User: What is the target?

Advisor: It is the abortive infection protein AbiEi from Bifidobacterium longum, possibly just one domain of it.

User: Here is the target sequence: MRKVADNRFAIGLASAITMFGHTVRVYDLERTICDLFRSRSTVDPQDLQSAFQNYMRSAHTDLVKLMNYAHEFRLVNVMRPYLEAVMPA

The starting binder is a nanobody, numbered sequentially along its chain: QVQLVETGGGLVQPGGSLKLSCAASGSTSRISFMGWYRQAPGKQRELVATMFKTYPITSEDSVKGRFTISRDNAKNTVYLQMNSLKPEDTAVYYCNAIIDTDDDLSYWGQGTQVTVSS

Structure prediction before any mutation:
């Protein structure tokens, strides 16, 4: 018997338009980062750190959104050392 | 184990200012994040600003430079300076502290009402 509802499924769900005008649903960057941390046991730690660093250096970073998602997924303290590594002392 | 006491809410006119304070007491050495959420009627609670070590993290889309979070480490207190207040800033503002644990244990203050009305 599978779990019928997970109210976190829609966190970060956004819309994008294909080149033919069709609307599709994709996760935003902040949800994608959270999903990498949720699967961290299967991801090389250096790849995880590089992905986070690339996100933090991008022009589209939304830290409040990221932290809201992290709080919902209980990832705040998992992310903390990665934040420390990219923020100035 | 952490107690949070909020002060500074109230009724103000549009364009006005308020400064919220949140003092933490108890086992405060393990606080990893400390800051402010708000919840307007009929809406979900949202992060407004939080202090991570010396770095403020503030919502650019919602408050657009009008709110500044700061911390007095000697008092274990964070402040939210709110300027150019708008009616859409009306909400209960909650202090939140996240403890350095593997389950993101957090503590919440009682909430302080901020009402911006002409």
């Amino acid at each position: 018997m599978r779990k019928v509802a997970d109210n976190r499924f829609a966190i970060g769900l956004a819309s994008a338009i294909t080149m033919f005008g069709h609307t599709v649903r994709v996760y935003d960057l902040e949800r994608t980062i959270c999903d990498l941390f949720r699967s961290r046991s299967t991801v090389d730690p250096q790849d995880l750190q590089s992905a986070f660093q690339n996100y933090m250096r991008s022009a589209h970073t939304d830290l409040v959104k990221l932290m809201n998602y992290a709080h919902e997924f209980r990832l705040v303290n998992v992310m903390r050392p990665y934040l420390e590594a990219v923020m100035p002392a | 184990q952490v107690q949070l006491v909020e002060t500074g809410g109230g009724l103000v006119q549009p364009g006005g200012s308020l400064k919220l304070s949140c003092a933490a007491s108890g086992s405060t050495s393990r606080i990893s994040f400390m800051g402010w959420y708000r919840q307007a009627p009929g809406k979900q609670r949202e992060l407004v600003a939080t202090m991570f070590k010396t770095y403020p993290i503030t919502s650019e889309d919602s408050v657009k430079g009008r709110f500044t979070i700061s911390r007095d480490n000697a008092k274990n207190t964070v402040y939210l300076q709110m300027n150019s207040l708008k009616p859409e800033d009306t909400a209960v503002y909650y202090c939140n502290a996240i403890i350095d644990t593997d389950d993101d244990l957090s503590y919440w203050g009682q909430g302080t009402q901020v009402t911006v009305s002409s």

Where does it sit?

Advisor: It covers the target's helical residues Leu63, Val64, Met67, His71, Arg80, Leu83 and Glu84, plus loops at Arg74 to Asn77 and Met87 to Ala89. All structures and binding effects here come from computation, not measurement. Each round mutates the template, the best nanobody so far, and is compared with it.

User: In CDR2, Tyr55 packs on target Met87 and Pro88 and hydrogen-bonds to Pro88's backbone, while Pro56 has no steady contact. CDR3's Asp100 forms a salt bridge with target Arg80. What about Tyr55→Gly, Pro56→Val and Asp100→Glu?

Advisor: Predicted binding is reduced. Val56 reaches target Glu84 and Glu100 keeps the bridge, but Gly55 loses the tyrosine's contacts, perhaps with too little compensation.

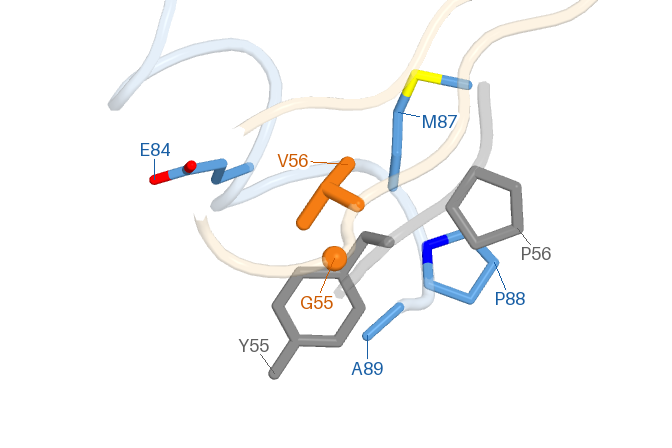
Tyr55→Gly and Pro56→Val near target Glu84, Met87 and Pro88, with old side chains gray, new ones orange and target residues blue. Only one of the repeated predictions is pictured each time, with dashes for its possible hydrogen bonds; the text counts only contacts that most of the models share.

User: CDR1's Ser32 hydrogen-bonds to target Asn77, and CDR3's Asp104 to that residue and the target backbone from Leu75 to Asn77. What do Ser32→His, Asp100→Gly and Asp104→Arg do?

Advisor: They are predicted to be strongly deleterious, leaving no reliable pose. Arginine probably cannot replace aspartate as an acceptor for backbone NH groups, and glycine cannot pair with target Arg80.

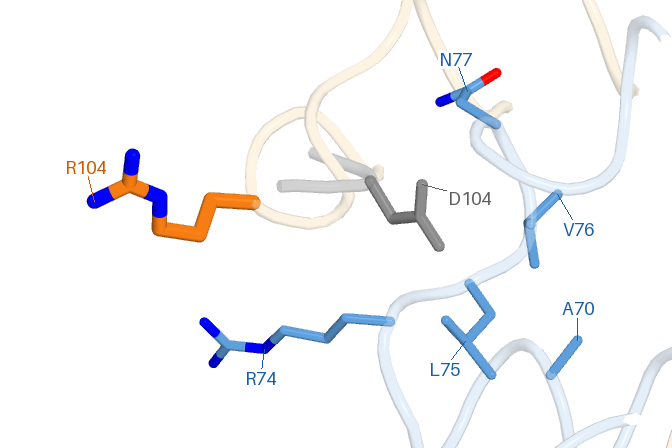
Asp104→Arg beside target Arg74 to Asn77.

User: Ile99's backbone bonds to target Asn77, and Ser106 grazes target His71. What about Tyr55→Leu, Ile99→Leu and Ser106→Gly?

Advisor: Expect a much weaker binder, with no dependable placement. Leucine lacks tyrosine's hydroxyl and glycine may loosen CDR3, but the cause is unresolved.

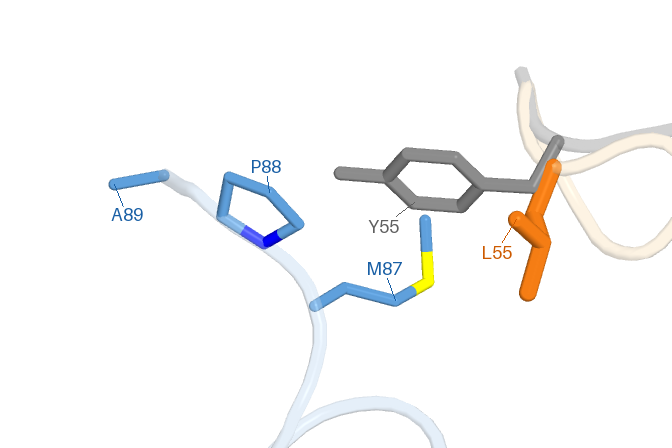
Tyr55→Leu beside target Met87, Pro88 and Ala89.

User: Ile57 lies against target Leu63 and Val64, and Ser59 against Val64. How do Ser32→Asp, Ile57→Phe and Ser59→Thr fare?

Advisor: Predicted binding falls sharply, and the pose is uncertain. The larger side chains may crowd this helix, or aspartate may suit target Asn77 poorly.

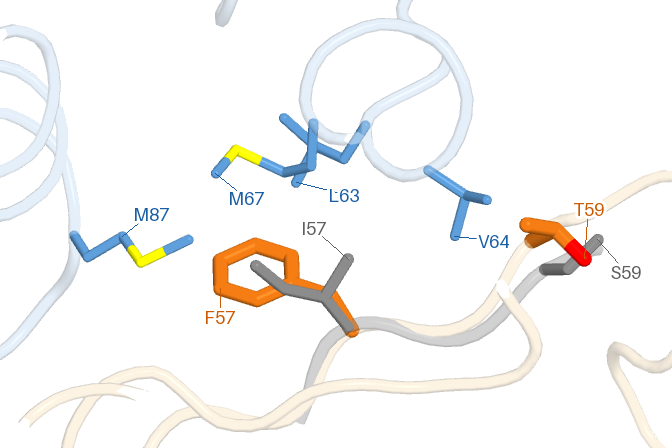
Ile57→Phe and Ser59→Thr near target Leu63, Val64 and Met67.

User: What if Pro56→Val, Ile99→Leu and Asp100→Glu come together, at the noncontacting proline and the partners of target Asn77 and Arg80?

Advisor: The set is predicted to be beneficial and becomes the template. Leu99 keeps the backbone bond, while Val56 only brushes target Met87 and Glu100 barely reaches Arg80. Tyr55 loses its hydrogen bond but gains packing on target Glu84 and Ala89, and Ile57 trades Val64 for Met67. The gain may come from this resettling.

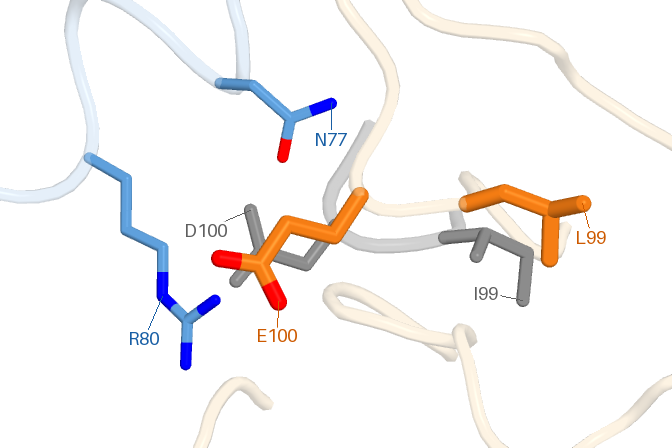
Asp100→Glu and Ile99→Leu beside target Asn77 and Arg80.

User: Phe52 rests on target Arg80, Leu83, Glu84 and Met87, and Asp103's contact is a backbone hydrogen bond with target Arg74. What about Phe52→Tyr, Tyr55→Asn and Asp103→Asn?

Advisor: This is expected to be a far weaker binder, with no convincing pose. Added polarity may suit the greasy patch around target Met87 poorly in this arrangement.

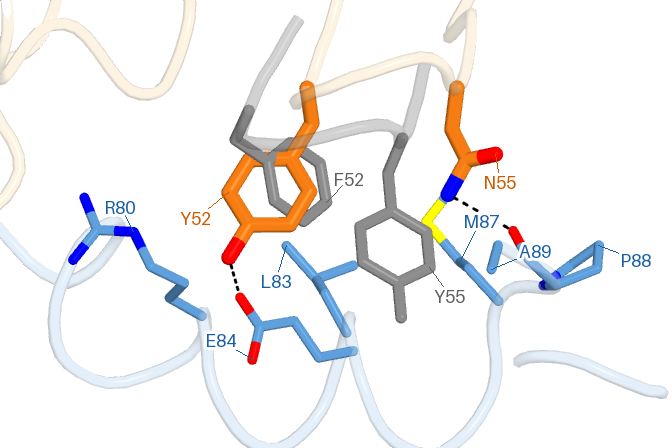
Phe52→Tyr and Tyr55→Asn near target Arg80, Glu84 and Met87.

User: Phe33 covers target Met67, Val76 and Arg80, Ser59 meets Val64, and Ile98 touches His71 and Val76. What about Phe33→Ile, Ser59→Phe and Ile98→Tyr?

Advisor: Predicted binding is greatly reduced, and no clear complex emerges. Isoleucine may underfill the space at 33, while the new rings may crowd their surroundings.

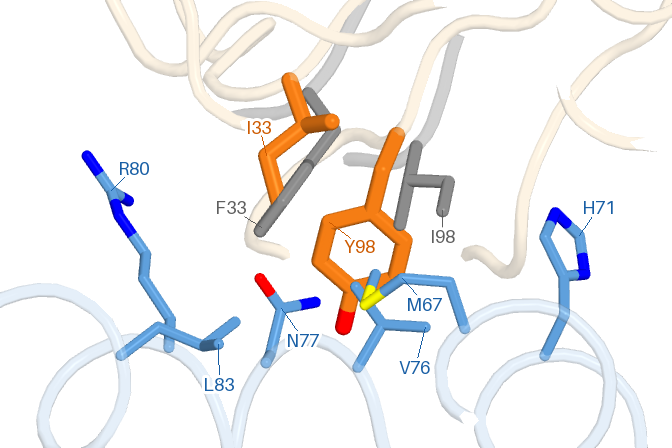
Phe33→Ile and Ile98→Tyr around target Met67, His71 and Val76.

User: Ile57 now contacts target Leu63, Met67 and Met87. What happens with Phe52→Gly, Ile57→Phe and Asp103→Gly?

Advisor: The prediction is strongly deleterious, without a trustworthy pose. Glycine removes the side-chain packing at 52, and phenylalanine may again be too bulky at 57.

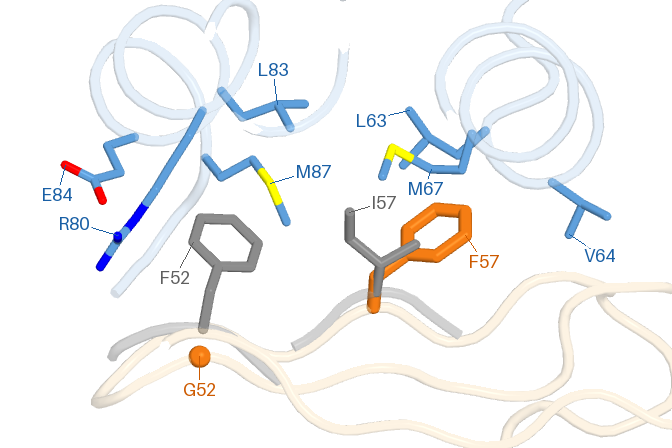
Ile57→Phe and Phe52→Gly near target Leu63, Met67 and Leu83.

User: Leu99, Asp103 and Asp104 all hydrogen-bond to the target's Arg74 to Asn77 loop. What about Leu99→Ile, Asp103→Ile and Asp104→Glu?

Advisor: Predicted binding drops steeply, and the nanobody cannot be placed with confidence. Glutamate keeps the charge, but its extra carbon may misalign the hydrogen bonds.

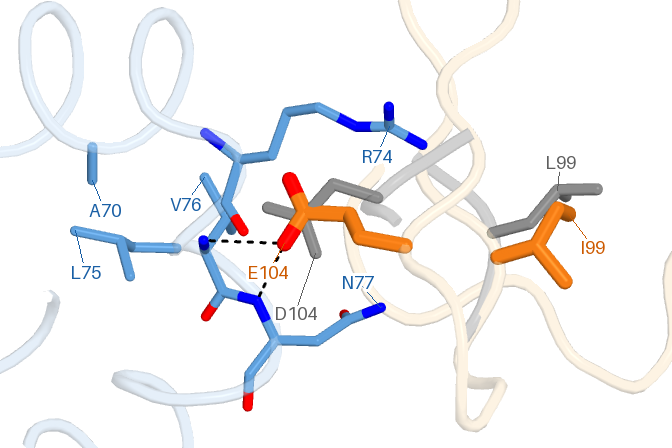
Asp104→Glu and Leu99→Ile beside target Arg74 to Asn77.

User: And Ser32→Ile, Phe52→Leu and Tyr55→Phe, changing the partner of target Asn77 and both rings on target Met87?

Advisor: A much weaker binder is expected, again with an unresolved pose. Losing serine's hydrogen bond is one plausible cause.

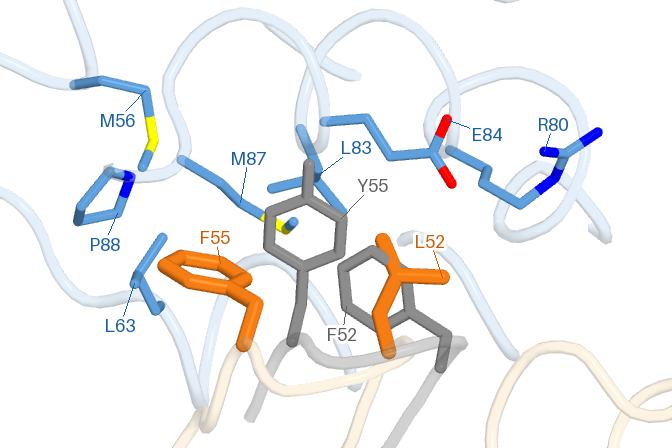
Phe52→Leu and Tyr55→Phe near target Leu83, Glu84 and Met87.

User: Thr58 has no steady contact, while Phe52 and Tyr55 together cover the target from Arg80 to Ala89. What about Phe52→Thr, Tyr55→Gly and Thr58→Ile?

Advisor: Predicted binding is improved, making this the template. Ile58 packs on target Leu63, Val64, Met67 and Leu83. Thr52 and Thr54 hydrogen-bond to target Glu84, and Val56 settles on Glu84 and Met87, although Lys53 loses its salt bridge to Glu84. Gly55 hardly touches anything. Gly55 also appeared in the first round's weaker prediction, so context seems to matter: removing both rings may let CDR2 refit, with isoleucine covering the hydrophobic patch.

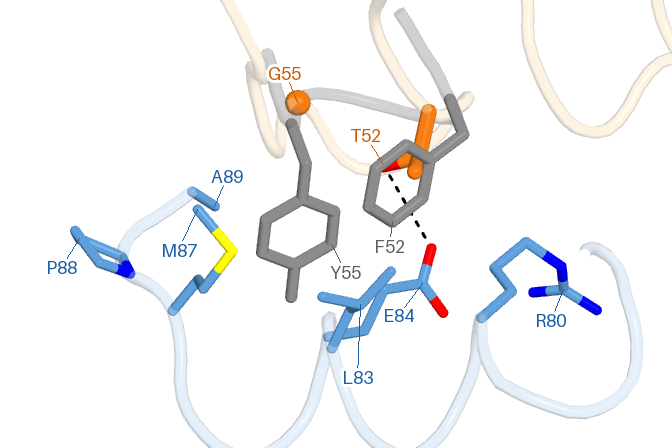
Phe52→Thr and Tyr55→Gly near target Arg80, Glu84 and Met87.

User: Gly55 skims target Pro88 and Ala89, Leu99's backbone bonds to Asn77, and Asp103 now grazes Arg74. What about Gly55→Asn, Leu99→Ile and Asp103→Pro?

Advisor: They are predicted to be deleterious. Asn55 adds little. Pro103 packs on target Arg74, but Ile99 and Asp104 each lose a hydrogen bond to target Asn77, suggesting that CDR3 shifts unfavorably.

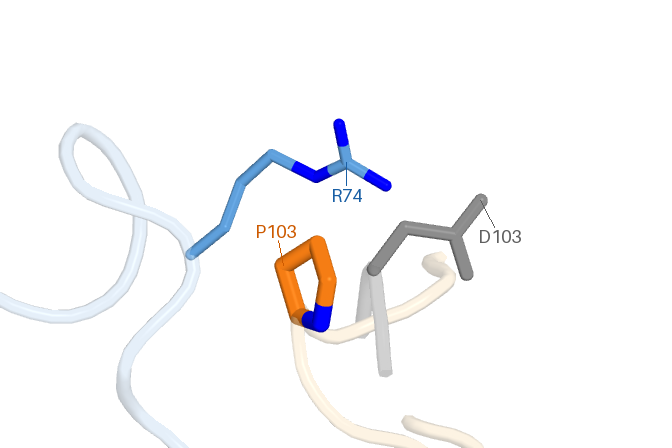
Asp103→Pro beside target Arg74.

User: Glu100 now forms a salt bridge with target Arg80, while Ser32 and Phe33 keep their partners. What about Ser32→Asp, Phe33→Val and Glu100→Asp?

Advisor: Predicted binding is far lower, with no credible pose. Serine's hydroxyl and phenylalanine's broad surface may both be missed.

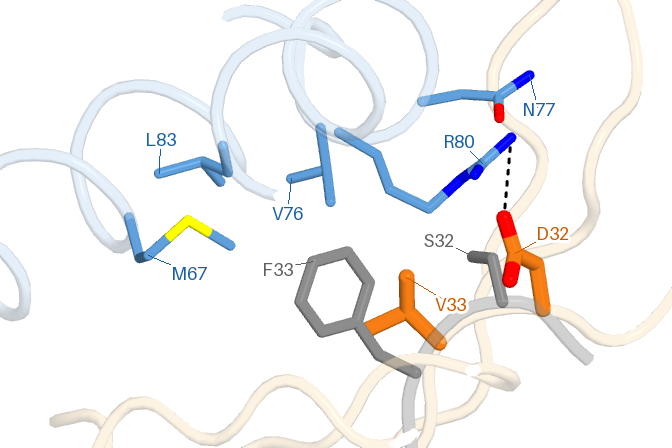
Phe33→Val and Ser32→Asp near target Val76, Asn77 and Arg80.

User: Thr28 and Lys53 lack steady contacts, and Thr54 hydrogen-bonds to target Glu84. What do Thr28→Ile, Lys53→Arg and Thr54→Arg do?

Advisor: This is expected to be a stronger binder, and it becomes the template. Ile28 stays out of contact, Arg53 brushes target Glu84, Arg54 packs on it, and Ser32 gains a hydrogen bond to target Arg80. Positive charge near Glu84 may help, though no salt bridge to it appears.

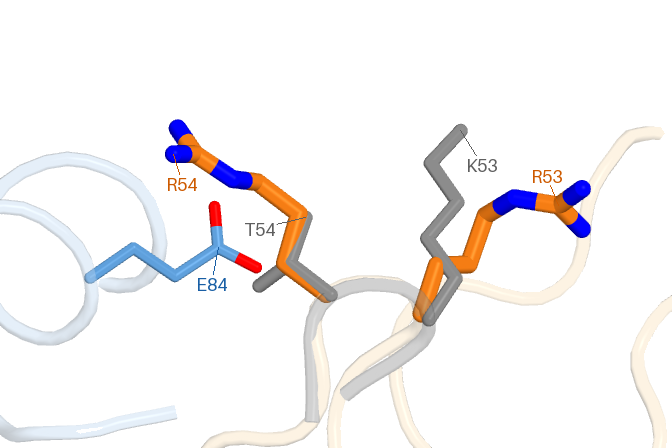
Thr54→Arg and Lys53→Arg beside target Glu84.

User: Thr52 contacts target Arg80 and Glu84, Val56 contacts Glu84 and Met87, and Ile98 contacts His71 and Val76. What about Thr52→Asn, Val56→Met and Ile98→Phe?

Advisor: Predicted binding is much reduced. Asn52 still bonds to target Glu84, Met56 adds Leu83 and Phe98 adds Asn77. However, Phe33 leaves target Val76, Arg54 leaves Glu84 and Ser32 loses Arg80, so the extra bulk may displace neighbors.

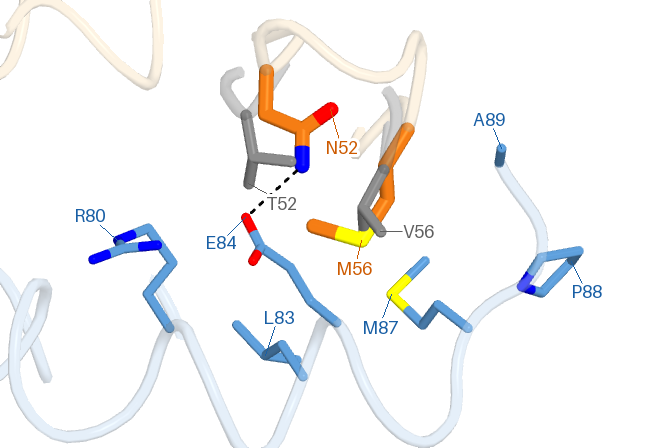
Val56→Met and Thr52→Asn near target Leu83, Glu84 and Met87.

User: What about Phe33→Val, Gly55→Arg and Glu100→Asp, changing the ring on target Met67, Val76 and Arg80, the glycine near Pro88, and the salt bridge?

Advisor: The combination is predicted to be deleterious. Asp100 keeps the bridge and Arg55 only skims target Ala89. Val33 packs on Val76 alone, while Ile98 and framework Tyr37 lose target His71. The missing ring is a likely cause.

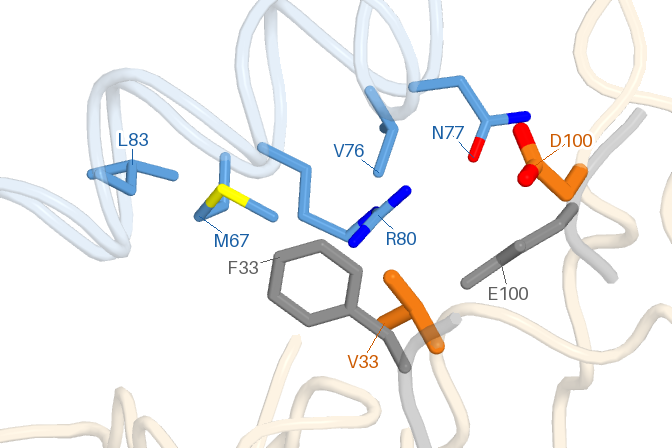
Phe33→Val and Glu100→Asp near target Met67, Val76 and Arg80.

User: Val56 sits on target Glu84 and Met87, and Ile58 on the patch around Met67. How do Val56→Pro, Ile58→Thr and Glu100→Asp fare?

Advisor: Expect a far weaker binder. The bridge survives, but Pro56 scarcely reaches target Met87 and Thr58 scarcely reaches Val64. Lost hydrophobic packing probably explains the drop.

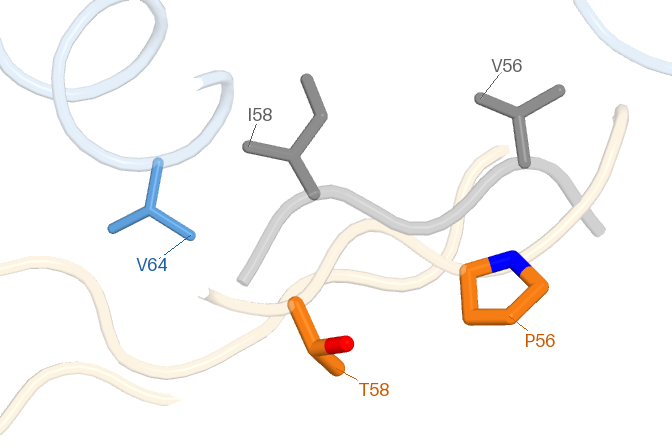
Ile58→Thr and Val56→Pro, with target Val64.

User: And Phe33→Thr, Val56→Phe and Glu100→Ser, at the partners of target Val76, Met87 and Arg80?

Advisor: Predicted binding is sharply reduced. Phe56 spreads over target Leu63, Leu83, Val86 and Met87, but Ile58 loses Leu83, Thr33 makes only glancing contact and Ser100 cannot form the bridge. The new packing apparently cannot offset those losses.

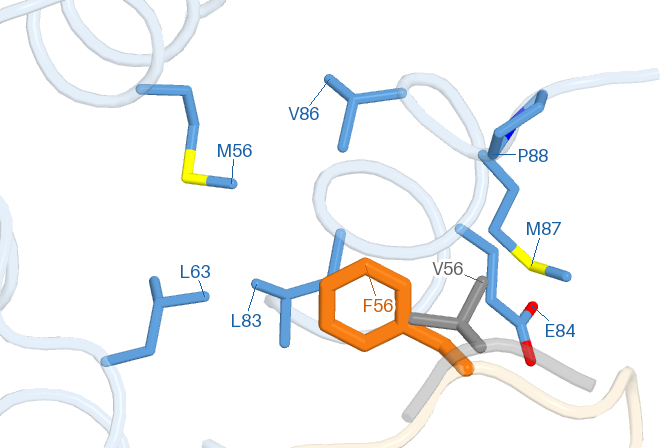
Val56→Phe near target Leu63, Leu83, Val86 and Met87.

User: Which design is best overall?

Advisor: It is the template that gained Ile28, Arg53 and Arg54, which also carries Thr52, Gly55, Val56, Ile58, Leu99 and Glu100. Its modelled interface is confident, and it is predicted to bind far better than the start.

Its sequence is: QVQLVETGGGLVQPGGSLKLSCAASGSISRISFMGWYRQAPGKQRELVATMTRRGVIISEDSVKGRFTISRDNAKNTVYLQMNSLKPEDTAVYYCNAILETDDDLSYWGQGTQVTVSS

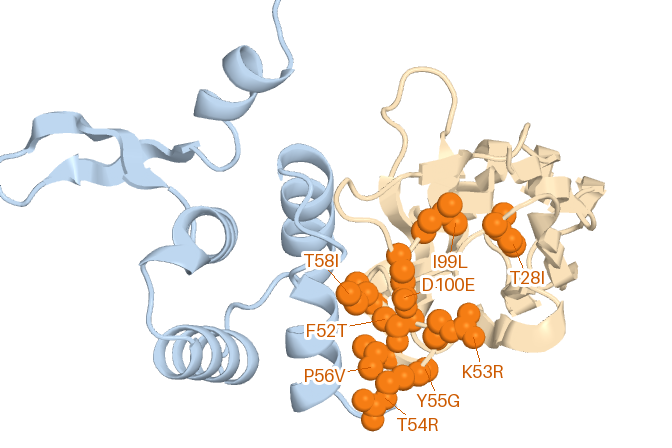
The final complex, with the target pale blue, the binder pale orange and side chains that differ from the start as orange spheres.

User: What does this target want from a binder?

Advisor: The predictions favor short polar side chains at the target's Arg74 to Asn77 loop, namely binder Asp104 and Ser32, supported by backbone bonds from Leu99 and Thr101. They favor an aromatic Phe33 over target Met67, Val76 and Arg80, and an acid at binder position 100 facing Arg80. Branched hydrophobic residues suit the rest: Ile58 on the target's Leu63, Val64, Met67 and Leu83 patch, Val56 on Met87, and Ile98 on His71 and Val76. Target Glu84 is served by binder Thr52's hydroxyl, with arginines nearby.

The predictions disfavor replacing binder Ser32 or Asp104, shrinking Phe33, returning position 58 to threonine, and putting rings at 56, 57 or 98. Because mutations always came in groups, each single-position preference remains an inference.